# Fitting a minibinder to a broad-specificity NMP kinase

The binder covers a surface of loops, helices and short strand segments on a broad-specificity NMP kinase from Actinomycetes. This surface mixes acidic and basic side chains with histidines, threonines, prolines and a few larger nonpolar groups.

Target sequence: MGVRNYLVEGVSTTGKTSVCRELQRRGEHAVNGDTELAYQGDPVTGEPTDVPAHEHHLWHVDRVEALVADRSRERTFLCGGSRNHGRFLGLFDEVFVLTIDEATLEERLAARPADEFGSAPDERELVRRLRRTQEDVPDGTRIDATRPLTEVVDDILRRTAG

Starting minibinder, 90 residues: MSLLERIKEAFELGQAANVVELVIEAKKNDPEAYREIFKLLKEGKVPIPDTKLSKEFKKSVLEAMEKYDNYGELVKALKQIRRKFSSIQD

Structure prediction before any mutation:
Amino acid sequence: MGVRNYLVEGVSTTGKTSVCRELQRRGEHAVNGDTELAYQGDPVTGEPTDVPAHEHHLWHVDRVEALVADRSRERTFLCGGSRNHGRFLGLFDEVFVLTIDEATLEERLAARPADEFGSAPDERELVRRLRRTQEDVPDGTRIDATRPLTEVVDDILRRTAG
Amino acid sequence: MSLLERIKEAFELGQAANVVELVIEAKKNDPEAYREIFKLLKEGKVPIPDTKLSKEFKKSVLEAMEKYDNYGELVKALKQIRRKFSSIQD
Repeated sequence: MGVRNYLVEGVSTTGKTSVCRELQRRGEHAVNGDTELAYQGDPVTGEPTDVPAHEHHLWHVDRVEALVADRSRERTFLCGGSRNHGRFLGLFDEVFVLTIDEATLEERLAARPADEFGSAPDERELVRRLRRTQEDVPDGTRIDATRPLTEVVDDILRRTAG
Repeated sequence: MSLLERIKEAFELGQAANVVELVIEAKKNDPEAYREIFKLLKEGKVPIPDTKLSKEFKKSVLEAMEKYDNYGELVKALKQIRRKFSSIQD
């Protein structure tokens, strides 16, 4: 992990994947947790489950720990969310929470391709609820993600300058 | 790690979204990895979690690879599988 370790969180549509890609483009070690860490598991036991569900979106804790422990990188960013972040949140030097307003959320949902998450009515309602409640997002430093992507990533990097 | 080893690990860890993205990458950029994972899937030699969900996912991926040789058609099928078997939160 880096010598310093950061989590980039936020509700769907806040741009976590885009931030991850931009960090990578800038030469940072950034990992997309939704693909590289996530699996479907029981949030209480951690055991793999037979039901794909939002509530079963967990990260493999031992893989998070391995990334944190690898001190060959100055900084590492894990980007994404999980229902079990309480198991590893303390490993991070700072948690950034990407935030958007309702108008921006609706605009981004409307632009979603038909074959992606967030395009179905029930998925849109879930995303709206999650933004409104912030129920799955840990406490952290709020980053205004209504701004252009480059400004969002500049802001994050400025805060990690050591 | 090679792309083949990454695909095998993603299957074993139950990472449906990761499997789909890596198989798509293999189809485009690493035909040896694609051929080998296809062979291992047909032979039943890809470890997965012991769940009905993981068994159905593996079967769906194999069926898509058996059905579609064209990159664009395969990608469409794999993205539908990803949507069915994962909870991506982008």

All structures and binding outcomes here are computed, and none is an experimental measurement.

## Design 1: arginine in place of Gln15

Q: How does the starting binder, our first template, respond to arginine at this loop position?

A: The calculation strongly disfavors it. Gln15 hydrogen-bonds to the backbone of target Glu36 and rests against His60, whereas the variant cannot be placed reliably. Repulsion from nearby target Arg63 is one possible cause. The template stays.

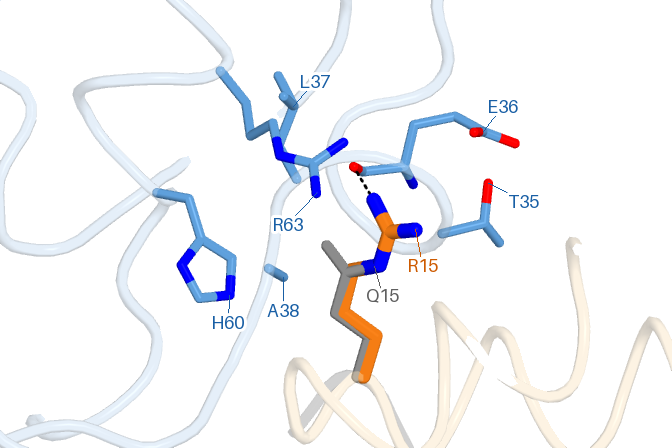
Arginine in place of Gln15 near target Glu36, His60 and Arg63, with the old side chain gray, the new one orange and target residues blue. Throughout, dashed lines are the polar contacts of just the one model drawn; the discussion ignores those that don't recur across predictions.

## Design 2: phenylalanine in place of Asn18

Q: What does an aromatic ring do here in helix 2?

A: It gives a better predicted binder, which becomes the template. Asn18 touches target Thr35, while the ring reaches Glu36 too, plausibly covering more of their carbon atoms. The gain comes despite lost backbone hydrogen bonds at binder Leu53 and Gln89.

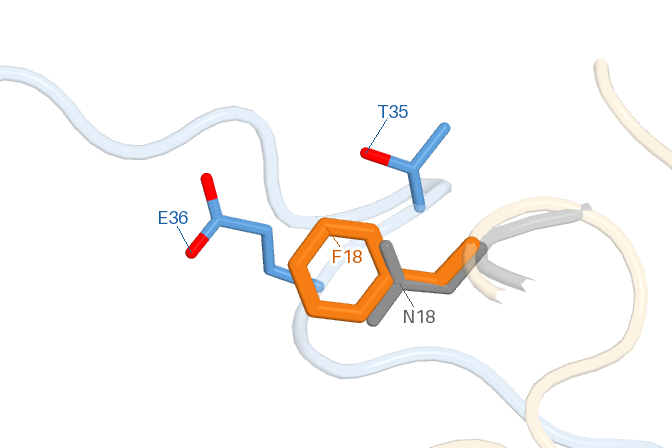
Phenylalanine in place of Asn18, beside target Thr35 and Glu36.

## Design 3: methionine in place of Gln15

Q: How does a flexible, nonpolar side chain fare in this loop?

A: Methionine is favored by the calculation and joins the template. It gives up glutamine's hydrogen bond but lies against target Glu36, Leu37, His60 and Arg63. Broader packing seems to outweigh the polar bond.

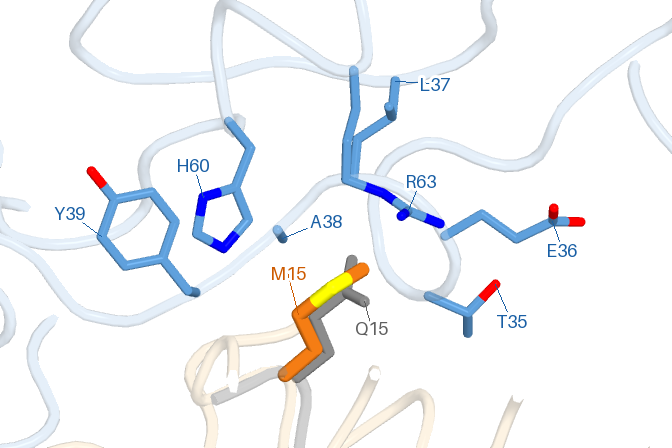
Methionine in place of Gln15, among target Glu36, Leu37, His60 and Arg63.

## Design 4: leucine in place of Lys52

Q: What follows from trading this helix 4 charge for a branched hydrocarbon?

A: The design is a far poorer predicted binder, so lysine stays. In the template it makes a backbone hydrogen bond with target Asp50; the variant has no dependable binding geometry. Leucine could make that bond too, so lost attraction to the aspartate may be the cause.

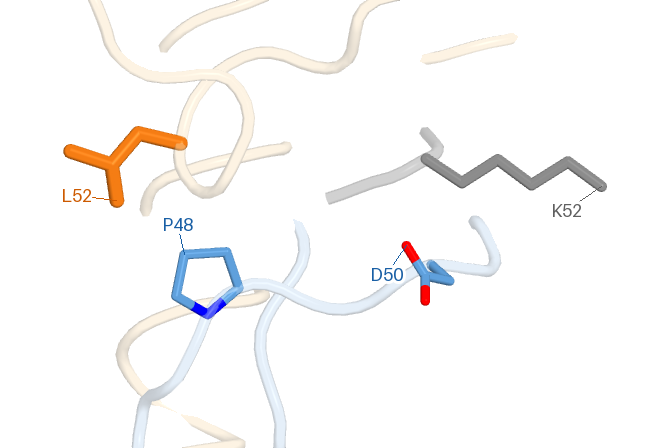
Leucine in place of Lys52, overlaid on the template's pose near target Pro48 and Asp50.

## Design 5: tryptophan in place of Gly14, aspartate in place of Glu21, glutamate in place of Gln89

Q: How do two loop changes combine with a shorter acid in helix 2?

A: They are heavily disfavored by the calculation and discarded. In the template, Gly14 grazes target Tyr39 and Gln40, Glu21 hydrogen-bonds to target Thr35, and Gln89 bonds to target Ser12 and His54. No trustworthy complex emerges for the variant. Bulk, shorter reach or added charge could each be responsible.

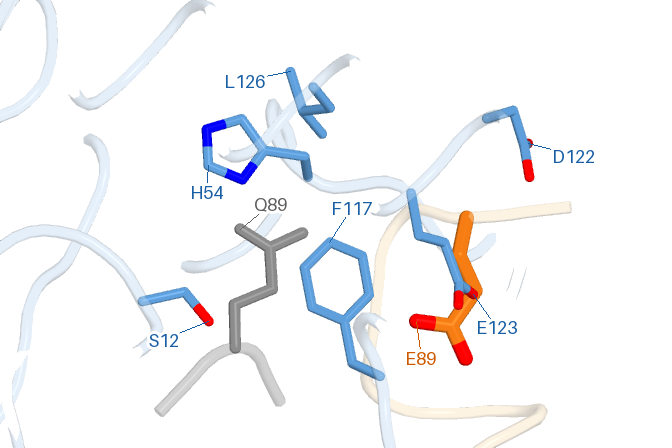
Glutamate in place of Gln89, overlaid on the template's pose near target His54, Phe117 and Glu123.

## Design 6: alanine in place of Phe85

Q: What happens when helix 5 loses this ring?

A: Predicted binding is about the same, and the template stands. Either residue only skims target Gln40 and Pro52, suggesting that the ring adds little to the interface.

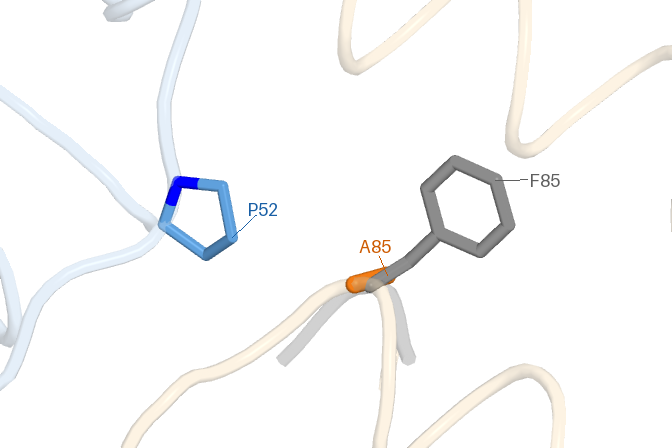
Alanine in place of Phe85, near target Pro52.

## Design 7: glutamine in place of Ala16, phenylalanine in place of Ser87, tyrosine in place of Ile88

Q: What comes of an amide in helix 2 and two rings in the terminal loop?

A: The calculation favors the set, and all three enter the template. Ser87's hydrogen bonds to target Gln40 and His57 give way to phenylalanine packing against target Pro52, Ala53, His54 and Phe117. Tyr88 keeps isoleucine's contact with target Asp34 and adds Thr35, while binder Gln16 hardly reaches the target. Greater burial by the rings is a plausible explanation, but no change is isolated.

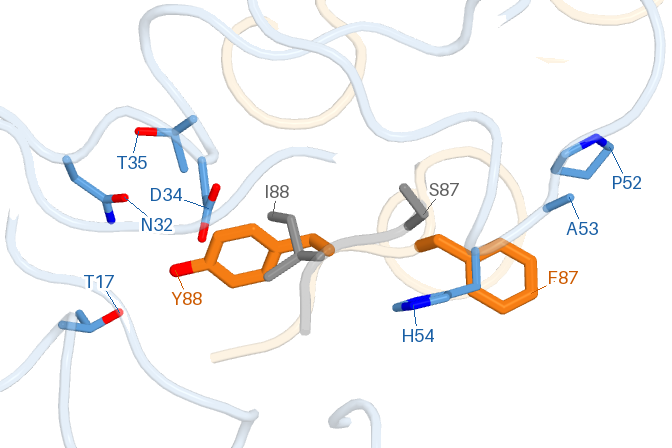
Phenylalanine in place of Ser87 and tyrosine in place of Ile88, with target Asp34, Thr35, Pro52 and His54.

## Design 8: alanine in place of Leu13

Q: Does trimming this helix 1 side chain matter?

A: The calculation is largely indifferent, and leucine is retained. Packing against target His60 and Arg63 disappears, but the backbone hydrogen bond to His60 survives and may be the more important contact.

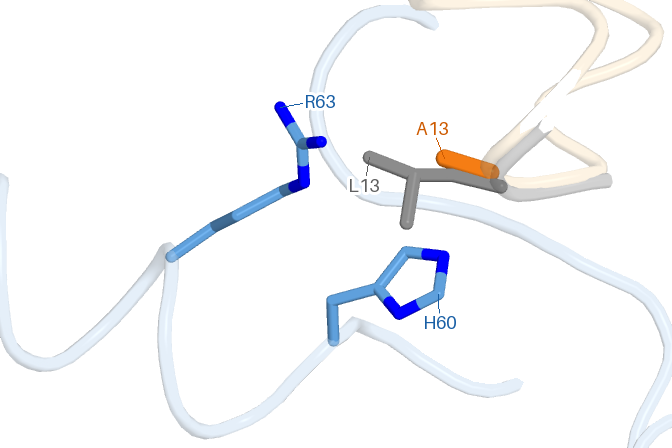
Alanine in place of Leu13, beside target His60 and Arg63.

## Design 9: asparagine in place of Asp90

Q: What is the effect of neutralizing the binder's C-terminal side chain?

A: Predicted binding hardly moves, so aspartate stays. Asparagine removes a like-charge encounter with target Glu116 and hydrogen-bonds to it and Arg112, but loses the contacts with target Thr17. These effects may cancel, while the backbone bonds persist.

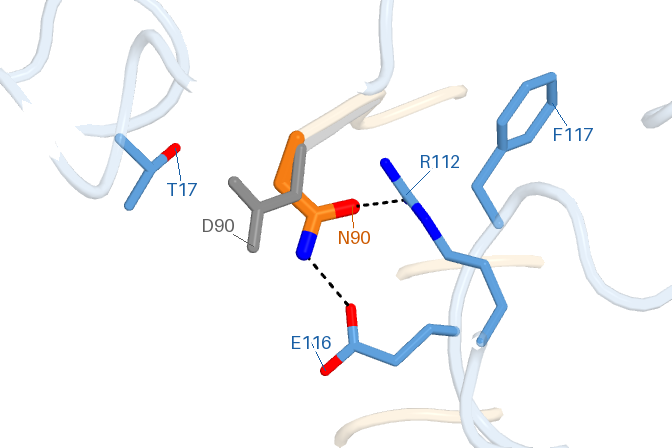
Asparagine in place of Asp90, among target Thr17, Arg112 and Glu116.

## Design 10: asparagine in place of Leu13, proline in place of Gly14, histidine in place of Phe87

Q: How do changes around the end of helix 1 combine with a polar ring in the terminal loop?

A: The calculation shows no clear preference, and the template is kept. Asn13 retains only the backbone bond to target His60, Pro14 gains packing against target Tyr39 and Pro48, and His87 loses target Phe117. Gains may offset losses, or each may be small.

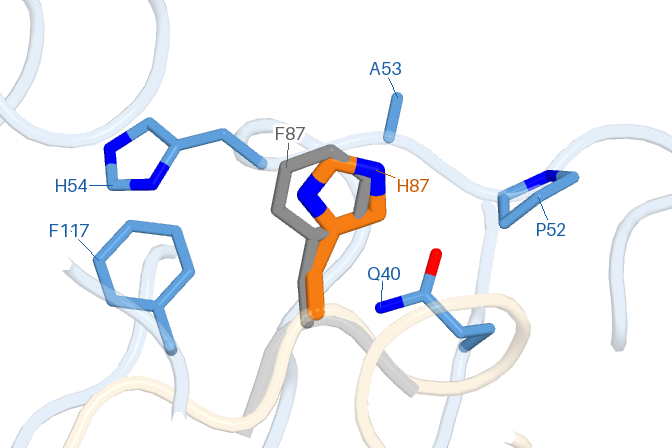
Histidine in place of Phe87, near target Pro52, Ala53, His54 and Phe117.

## Design 11: methionine in place of Phe87

Q: How does a flexible chain compare with the ring at this loop position?

A: It is a comparable predicted binder, and phenylalanine remains. Methionine covers target Pro52, Ala53 and His54 but misses Phe117, so neither that contact nor aromaticity appears essential.

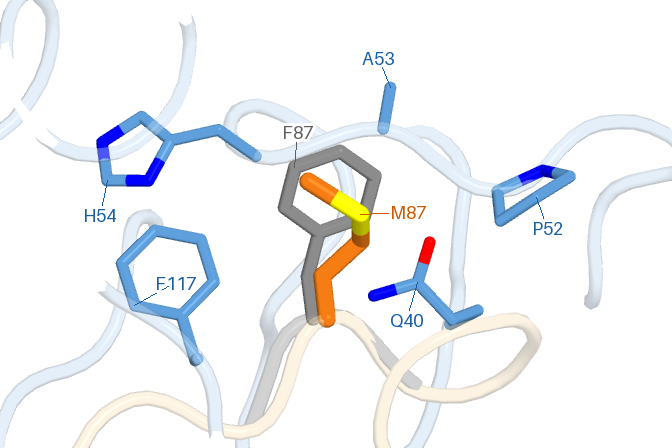
Methionine in place of Phe87, near target Pro52, Ala53, His54 and Phe117.

## Design 12: tyrosine in place of Leu13, arginine in place of Lys84, arginine in place of Gln89

Q: What do larger residues in helix 1, helix 5 and the terminal loop do together?

A: They make a poorer predicted binder and are dropped. Tyr13 preserves leucine's contacts, and Arg84, like lysine, only brushes target Pro52. Arg89 loses the hydrogen bond to target His54, and binder Ser86 loses its backbone bond to target Gln40. This suggests a disturbed terminal loop, though Arg89 is not tested alone.

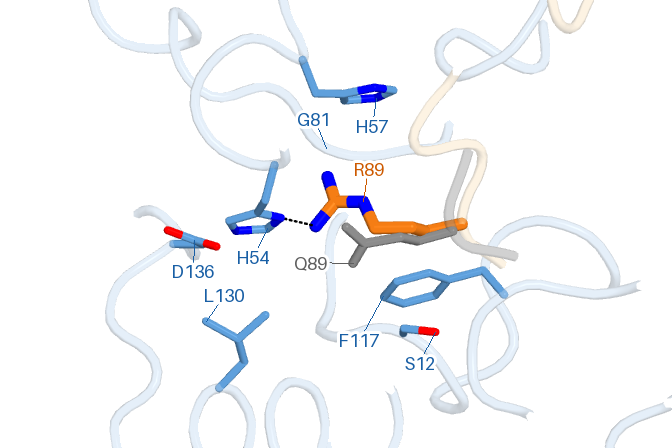
Arginine in place of Gln89, among target His54, His57 and Phe117.

## Design 13: serine in place of Thr51

Q: How much does this loop residue's methyl group contribute?

A: Little, as predicted binding is essentially level. Threonine rests against target Pro48 and Thr49, which serine scarcely reaches, so that packing appears dispensable. The template is unchanged.

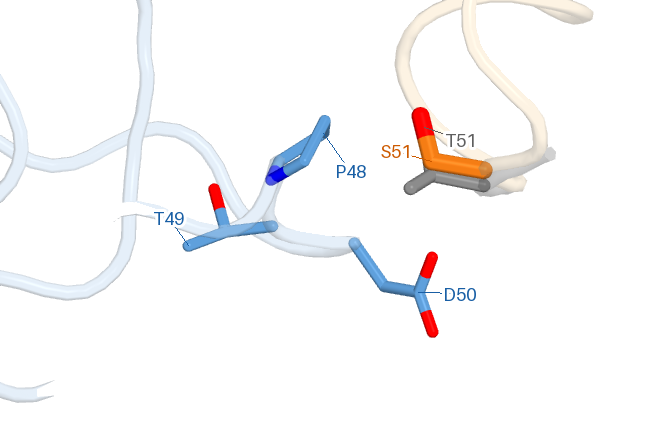
Serine in place of Thr51, beside target Pro48, Thr49 and Asp50.

## Design 14: lysine in place of Leu53

Q: What does a positive charge do here in helix 4?

A: It is strongly disfavored by the calculation, and leucine stays. Leucine nestles among target Gln40, Thr49, Asp50 and Pro52. Lysine keeps the last two and gains a backbone bond to Asp50, but binder Lys52, Phe87 and Asp90 each lose some packing. A charged tip probably suits this niche less well than a branched hydrocarbon, even with an acid nearby.

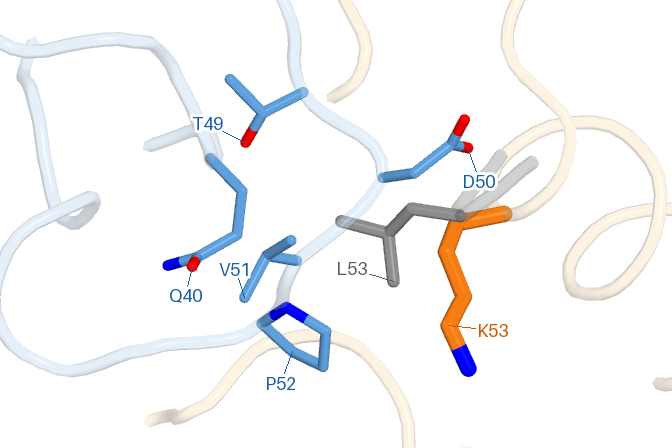
Lysine in place of Leu53, among target Gln40, Thr49, Asp50 and Pro52.

## Design 15: alanine in place of Leu13, phenylalanine in place of Met15, methionine in place of Phe87

Q: What if a helix 1 side chain shrinks while two loop residues swap identities?

A: The result is a much poorer predicted binder and is set aside. Template Met15 fits against target Leu37, Ala38, His60 and Arg63, but the variant finds no convincing placement. Ala13 and Met87 are each tolerated alone, so suspicion falls on the rigid bulk of Phe15, although a combined effect remains possible.

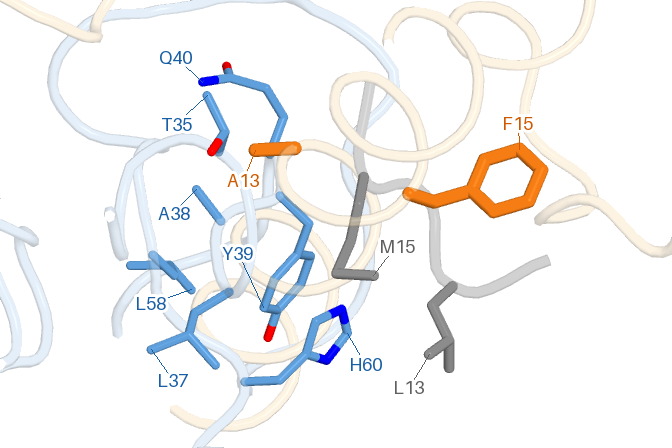
Phenylalanine in place of Met15 and alanine in place of Leu13, overlaid on the template's pose near target Leu37, Ala38 and His60.

## Design 16: asparagine in place of Met15

Q: How does a short amide fare in this loop?

A: The calculation disfavors it, and methionine is kept. Asparagine hydrogen-bonds to target His60 and the Glu36 backbone but forfeits methionine's packing. As with glutamine, polar bonds seem worth less here than nonpolar coverage.

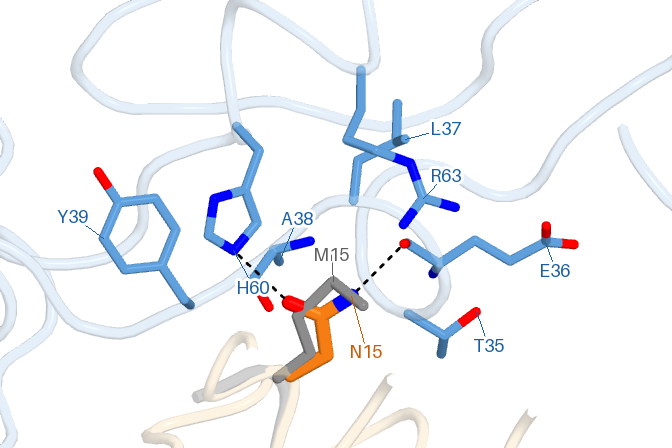
Asparagine in place of Met15, among target Glu36, Leu37, His60 and Arg63.

## The resulting binder

Design 7 is the best overall and a far better predicted binder than the start. It carries Met15, Gln16, Phe18, Phe87 and Tyr88, and its interface is modelled with confidence.

Final sequence: MSLLERIKEAFELGMQAFVVELVIEAKKNDPEAYREIFKLLKEGKVPIPDTKLSKEFKKSVLEAMEKYDNYGELVKALKQIRRKFSFYQD

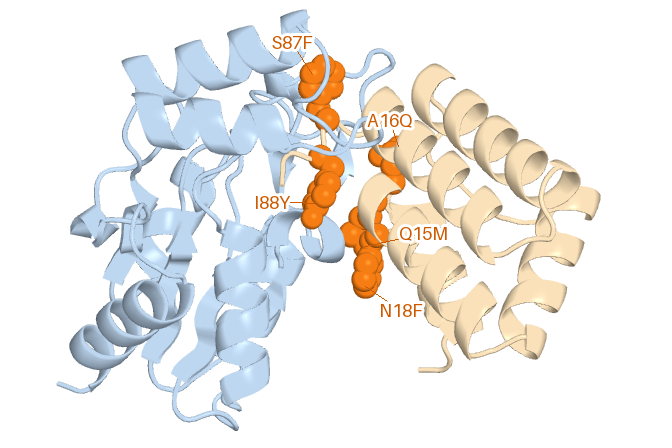
The whole final complex, with the target pale blue, the binder pale orange and side chains that differ from the start as orange spheres.

## What this target wants

The predictions favor nonpolar packing at distinct sites: flexible methionine at binder position 15 against target Leu37 and His60, phenylalanine at 18 over target Thr35 and Glu36, and leucine at 53 by target Gln40 and Pro52. Beside target Asp50, they prefer lysine to leucine at binder position 52. Rings at binder positions 87 and 88 are favored as a set with Gln16, although histidine or methionine appears to serve at 87.

Polar contacts complete the modelled interface. Binder Glu9 and Arg83, neither of them varied, form salt bridges with target Arg63 and Glu123 respectively. Binder Gln89 hydrogen-bonds to target His54, and binder residue 90 makes backbone bonds with target Ser12, Thr13 and Arg112. Binder positions 13, 51, 85 and 90 tolerate the single changes tried.

The predictions argue against arginine or a short amide at binder position 15, leucine at 52 and lysine at 53. Less certainly, because the evidence comes from combined changes, they discourage a ring at 15 and either charge at 89.